Engineer: What surface does the binder cover on this target, the putative V-type ATPase subunit F from Treponema?

Target sequence: MRLGCHQVTYCIIGEQELVLGFSLVGVHGFVVHSPEEAARAFSQVTRPPSGDRPAQVLILTQRAMSYLREEVRAWQMQGELPFVVEVPALHEQGNVRTSLRESIRQVIGAKV

Starting binder, a 78-residue minibinder: SFDLLRKLFKFFLNVAKAKGLISEKEVERDQKEAEKNAKSPEEILDLLRKLINSSSDKDARDFMSWMYNVMKPIADAQ

Here is the predicted structure of the unmutated complex.
């Protein structure tokens, strides 16, 4: 996607529920389950193959960051876009509450 | 952008309802408050801080604090 002077492009890399939830608010993303998948997604966002502009902001879930910590560290030393932001973990407790994953799925299903 | 933060706020309140942490009436009220009175990323975050501070349910406070910690860095990246 090409940036105009009034637009910011967001991407997310992470686990399915968070990526799908962010897609409902217009953030495009990559679902990843392994370090190899995460590295490929990161490369596509930071170095798009056709010379397209990279995203302005890349959102990484904590799981995605755990796969990419060294890559992100090296990237941030360069000072280039995208600017990387980490989503914190939610540590769930209590057996009377629906989990974050299930609750996101319910909200997504309601929008379908 | 500011539009993204408003959408995230509304989405995460629906998630909080689905988790059983807040009622449908609370979601409608708080989403309407954000639409009507929040004119900036900072005002969305201030509303969320107010909700955290006024909640007596620890699990609701923990979830809304998580929401804040998700949304704050995105707001700062603008």

Analyst: A largely hydrophobic one. Binder helix 1 lies against target helices bearing F22, V25 and V107. Binder helix 4 follows target strands bearing I59, F83 and V87, and the loop containing P88 and L90. All structures and outcomes here are computed, with no measured affinities behind them.

Engineer: Taking the starting design as the reference, what does K7Q/L8T do in helix 1?

Analyst: Predicted affinity falls. Binder Q7 touches target V25 as lysine does, but T8 keeps only F22, whereas leucine also reaches V25. The shorter, more polar threonine may cover this patch poorly, though the changes are not separated.

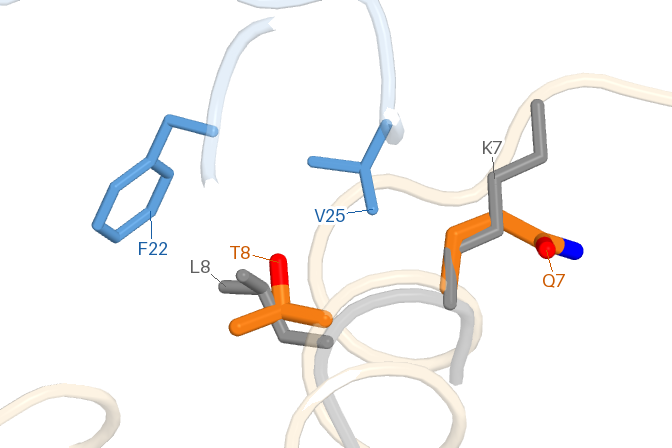
K7Q/L8T near target F22 and V25, with old side chains gray, new ones orange and target residues blue. Only one of the repeated predictions is pictured each time, with dashes for its possible hydrogen bonds; the text goes by what most predictions agree on, which may be fewer bonds.

Engineer: How about L4F/W66Y, in helices 1 and 4?

Analyst: The modelled interface deteriorates. Binder F4 adds target F22 to its neighbors. However, W66 spans target V87, P88, L90 and L100 and hydrogen-bonds to the P88 backbone, while Y66 merely rests against P88. Losing the broad indole is the likelier cost.

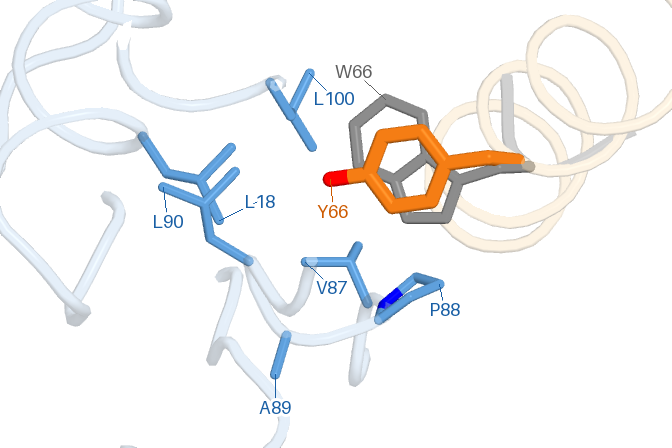
W66Y beside target V87, P88, L90 and L100.

Engineer: And F11A/I74M, in the same helices?

Analyst: Predicted affinity is about level, so the reference stays. Binder A11 keeps target L24 but gives up G21 and V107, while flexible M74 reaches beyond I59 to Y10 and F22. A gain may be offsetting a loss.

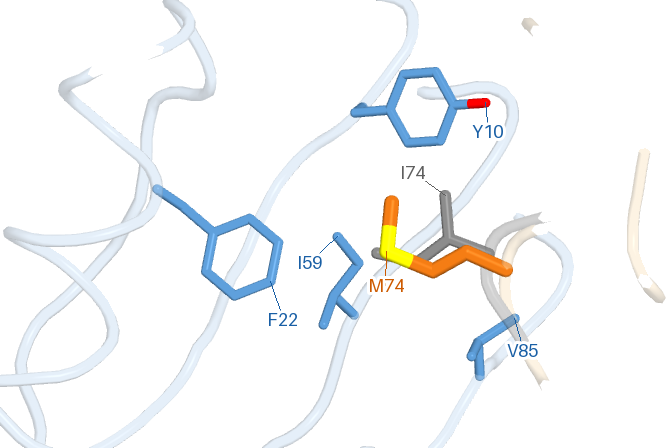
I74M among target Y10, F22, I59 and V85.

Engineer: What happens with F63M/W66A in helix 4?

Analyst: The variant has lower predicted affinity, and the binder shifts. Its M63 trades target L90 for T98, L100 and S103. A66 retains only L100 and cannot make the tryptophan's hydrogen bond, again suggesting that the large ring helps seat this helix.

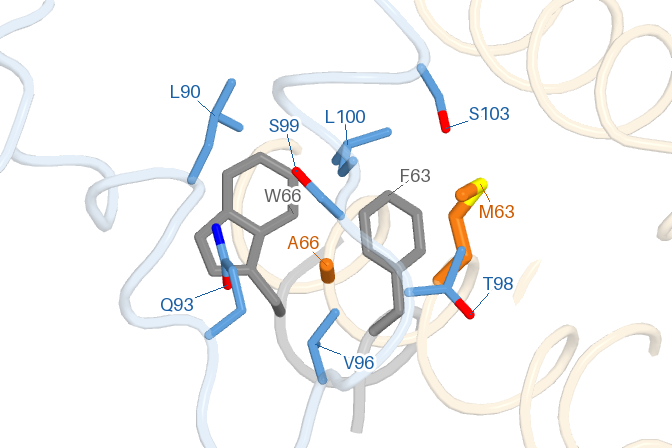
F63M/W66A near target L90, T98, L100 and S103.

Engineer: What about F12I/I74Q?

Analyst: The modelled interface deteriorates sharply, with no reliable placement of the binder. In the reference, binder F12 meets target F22 and I74 meets I59. Since methionine appears tolerated at 74, burying a polar amide there may be the problem, but losing the F12 ring could also matter.

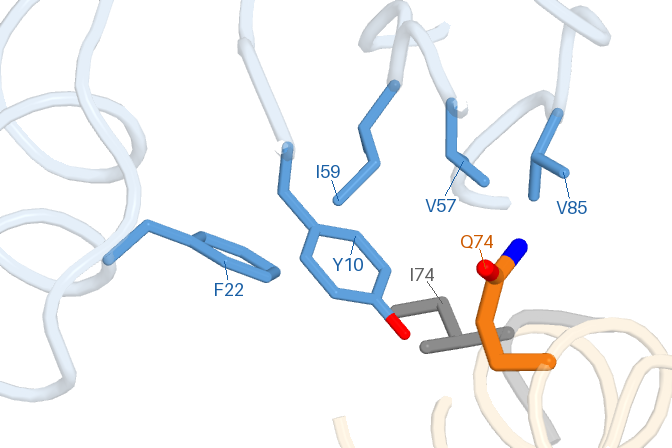
I74Q laid onto the earlier design's pose, near target Y10, F22 and I59.

Engineer: Does V15M/G20D, in helix 1 and the following loop, move the prediction?

Analyst: Predicted affinity is essentially unchanged, and neither change is kept. Binder M15 preserves valine's contacts with target S103, I104 and V107 and adds L100, so a longer hydrophobic chain seems to fit. Binder G20 only grazes target R97, and D20 finds no lasting partner.

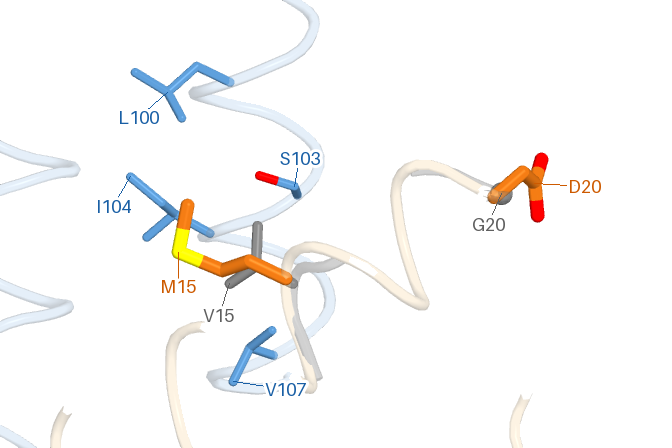
V15M/G20D, with target L100, S103, I104 and V107.

Engineer: What of R29K/F63Y, in helices 2 and 4?

Analyst: Predicted affinity rises, and this variant becomes the reference. Binder position 29 has no steady contact either way, and Y63 lies against target L90 as phenylalanine does. Elsewhere, binder I74 gains target F22 while A18 loses Q106. These small differences do not clearly explain the gain.

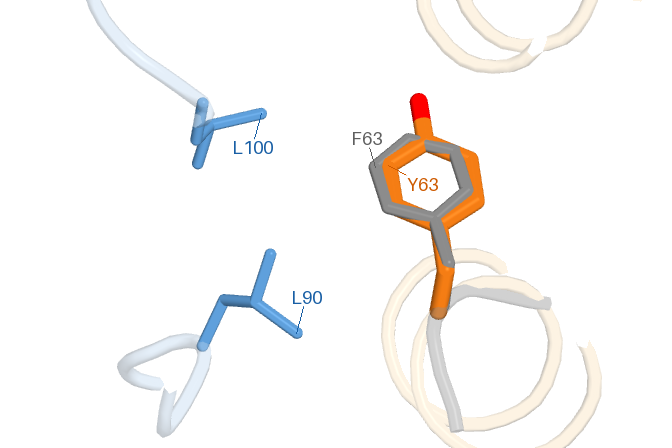
F63Y beside target L90 and L100.

Engineer: From there, what does K19Y/W66P give?

Analyst: A steep fall in predicted affinity, and no dependable binding arrangement. In the reference, binder K19 forms a salt bridge with target E92 and hydrogen-bonds to the T98 backbone. Tyrosine lacks that charge, while proline removes the W66 ring and may kink helix 4. Either could be responsible.

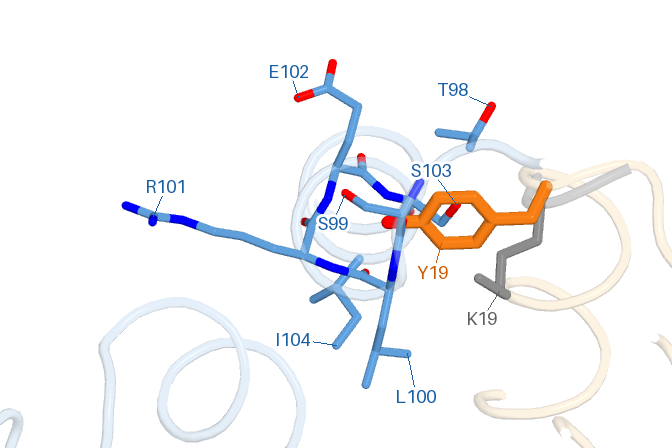
K19Y laid onto the earlier design's pose, near target T98, L100 and S103.

Engineer: How does D59T/A77M fare in helix 4?

Analyst: The modelled interface deteriorates. Binder D59 pairs with target R97, whereas neutral T59 just brushes V96, and binder G20 and L21 lose R97 too. M77 touches target V57 and F83, as alanine already does. Releasing the arginine is the plausible cost.

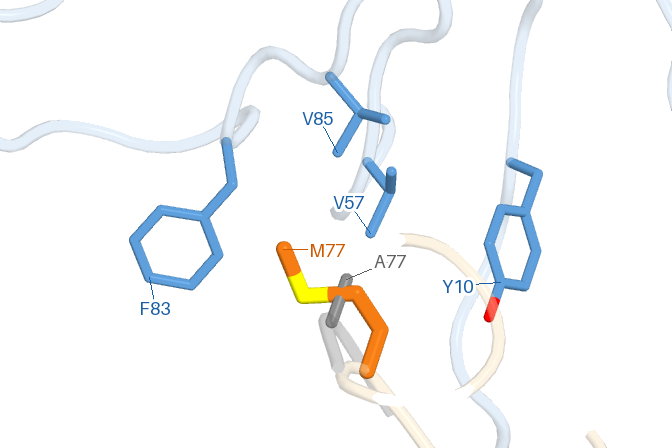
A77M near target V57, F83 and V85.

Engineer: And D30Y/K58P, in helices 2 and 4?

Analyst: The modelled interface improves, and both changes join the reference. Neither position steadily touches the target before or after, so the effect is probably indirect, perhaps through the binder's shape. Binder F12 moves from target F22 to L18, and K19 and Y63 gain L100, although K19 loses its salt bridge to E92.

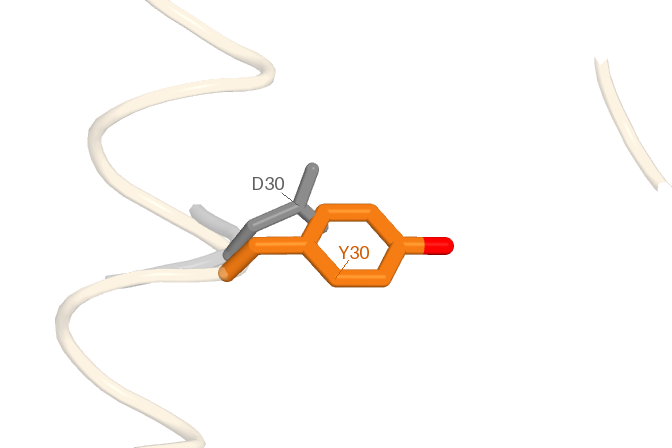
D30Y, with no target residue close enough to be drawn.

Engineer: What does V70A/P73L do along helix 4?

Analyst: It lowers predicted affinity. Binder V70 sits against target V87 and P88, which alanine scarcely reaches. L73, like the proline, only skims V85 and E86. The variant probably gives up hydrophobic packing at 70 without replacing it.

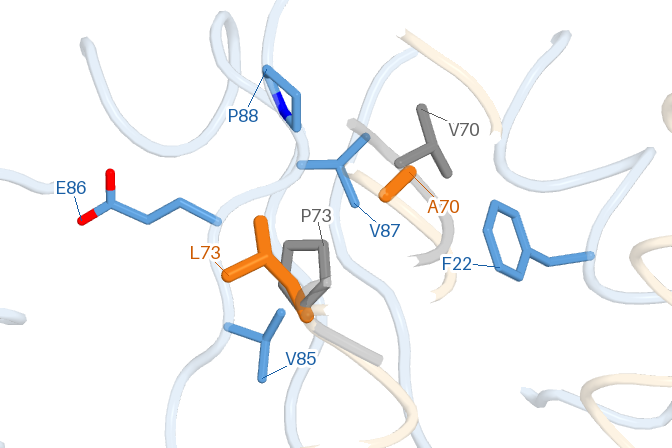
V70A/P73L along target V85, E86, V87 and P88.

Engineer: Back in helix 1, what about L8D/F11V?

Analyst: Predicted affinity drops heavily, and the binder has no convincing placement. In the reference, its L8 covers target F22 and V25, and F11 covers G21 and V107. The earlier alanine variant at 11 holds level, so I suspect the charge at 8 more, as aspartate is costly to bury.

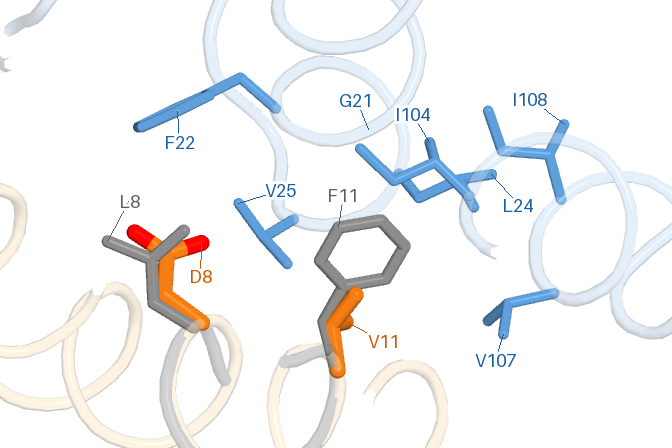
L8D/F11V laid onto the earlier design's pose, near target G21, F22, V25 and V107.

Engineer: And K7F/A18H, on that same helix?

Analyst: The modelled interface deteriorates severely, leaving the docking uncertain. The reference has binder K7 beside target V25 and A18 against S103. Histidine may crowd a spot suited to a methyl group, but the phenylalanine's role cannot be separated.

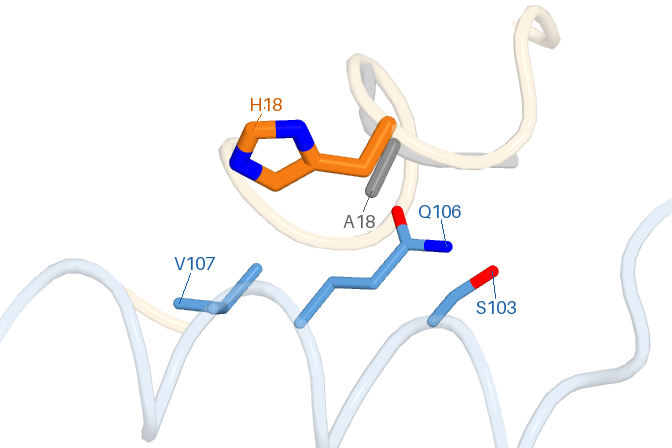
A18H laid onto the earlier design's pose, facing target S103, Q106 and V107.

Engineer: How does Y63F/Q78N compare?

Analyst: Predicted affinity falls. Binder Y63 touches target L100, whereas F63 meets L90 instead. At the binder's end, Q78 hydrogen-bonds to target Y10, but the shorter asparagine makes no lasting contact. Binder W66 also loses its hydrogen bond, which in this reference goes to the target's A89 backbone. Both changes could contribute.

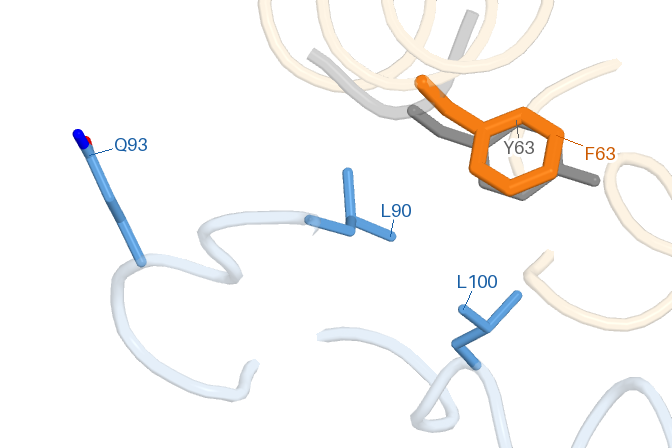
Y63F near target L90, Q93 and L100.

Engineer: What comes of N14K/N69S, in helices 1 and 4?

Analyst: The modelled interface deteriorates. Binder position 14 still touches target V107, and 69 still touches P88, so the contacts leave the result unexplained.

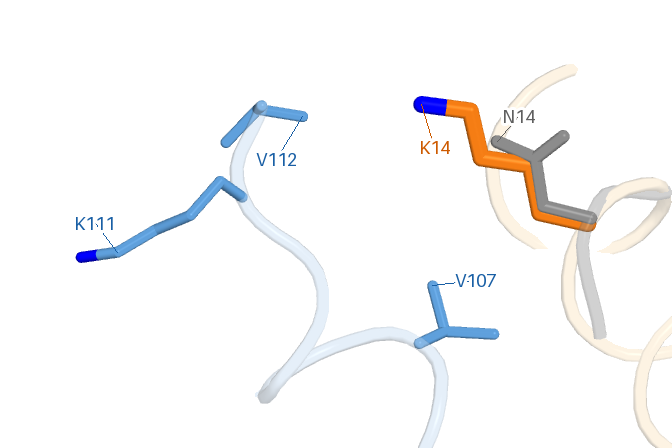
N14K near target V107, K111 and V112.

Engineer: What about V70I/A77L in helix 4?

Analyst: Predicted affinity rises, making this the new reference. Binder I70 keeps target V87 and P88 and adds F22, while L77 keeps V57 and F83 and adds V85. Both larger side chains seem to fill the hydrophobic surface more completely, so neither gets sole credit.

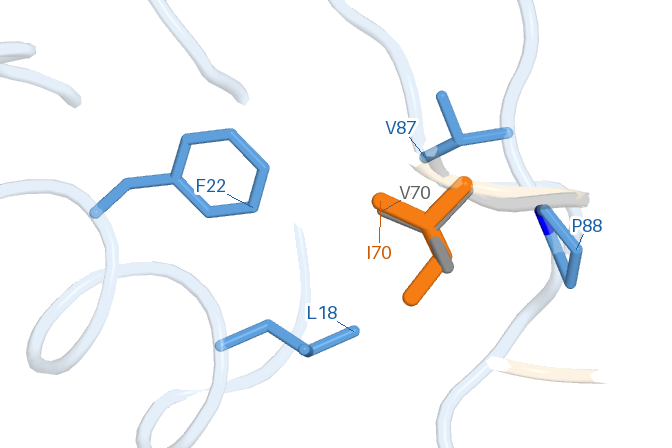
V70I among target L18, F22, V87 and P88.

Engineer: What does F11Y/V15Q do in helix 1?

Analyst: The modelled interface deteriorates greatly, and the binder changes position. Its V15 nestles against target S103, I104 and V107, but Q15 holds none of them. Y11 exchanges V107 for V25, and binder N14 and A18 lose their contacts too. Added polarity probably unseats this stretch of helix.

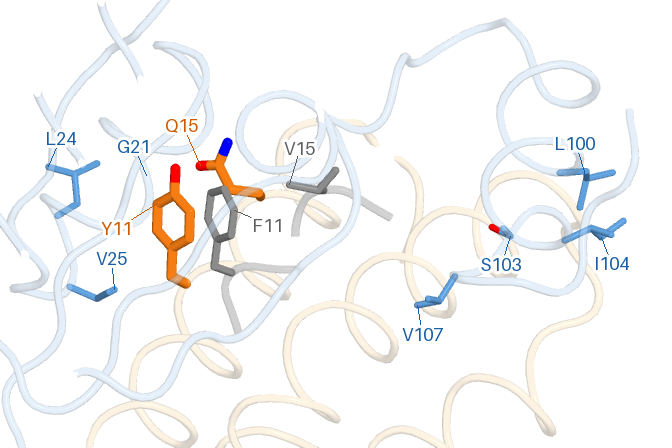
F11Y/V15Q near target G21, V25, S103, I104 and V107.

Engineer: And F11Y/I70L?

Analyst: Predicted affinity falls, so the reference stands. Binder Y11 exchanges target L24 for V25, L70 keeps isoleucine's partners, and binder D62 loses its hydrogen bond to target Q93. Either change may be at fault. The milder loss with V15 intact suggests that glutamine drives much of the previous variant's decline.

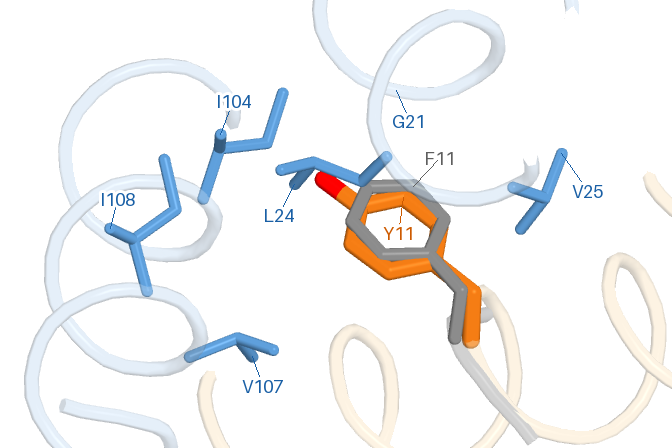
F11Y near target G21, L24, V25 and V107.

Engineer: Which design is best overall?

Analyst: The one carrying R29K/D30Y/K58P/F63Y/V70I/A77L. Its modelled interface is confident and greatly improved over the start.

Final binder: SFDLLRKLFKFFLNVAKAKGLISEKEVEKYQKEAEKNAKSPEEILDLLRKLINSSSDPDARDYMSWMYNIMKPIADLQ

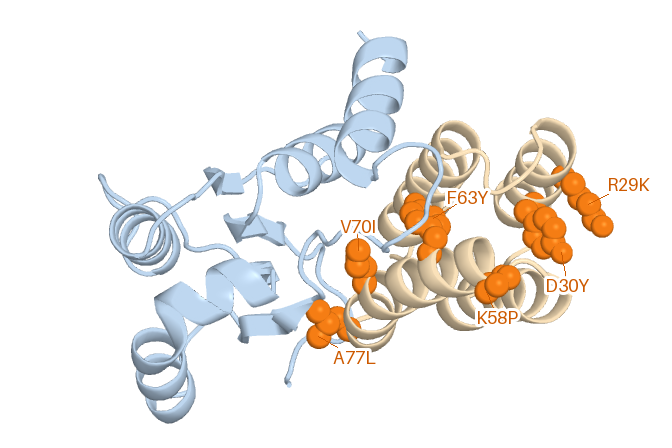
The final complex, with the target pale blue, the binder pale orange and side chains that differ from the start as orange spheres.

Engineer: So what does this target want from a binder?

Analyst: The predictions favor broad hydrophobic coverage from both helices. In binder helix 1, L4 and L8 cover the target around V25, F11 and F12 meet L24 and L18, and a nonpolar residue at 15 faces I104 and V107. In helix 4, they favor tryptophan at 66 against the target's P88 loop, with Y63 beside L100, and sizeable aliphatic side chains at 70, 74 and 77 over F22, I59, F83 and V87.

Around that core, the favored design has binder K19, D62 and Q78 hydrogen-bonding to target T98, Q93 and Y10. An aspartate pairs with target R97: D59 at the start, D57 in the final design. The predictions argue against polar or charged residues at binder 8, 15 and 74, smaller ones at 66 and 70, and possibly bulk at 18. Since every variant pairs two changes, these preferences remain inferences.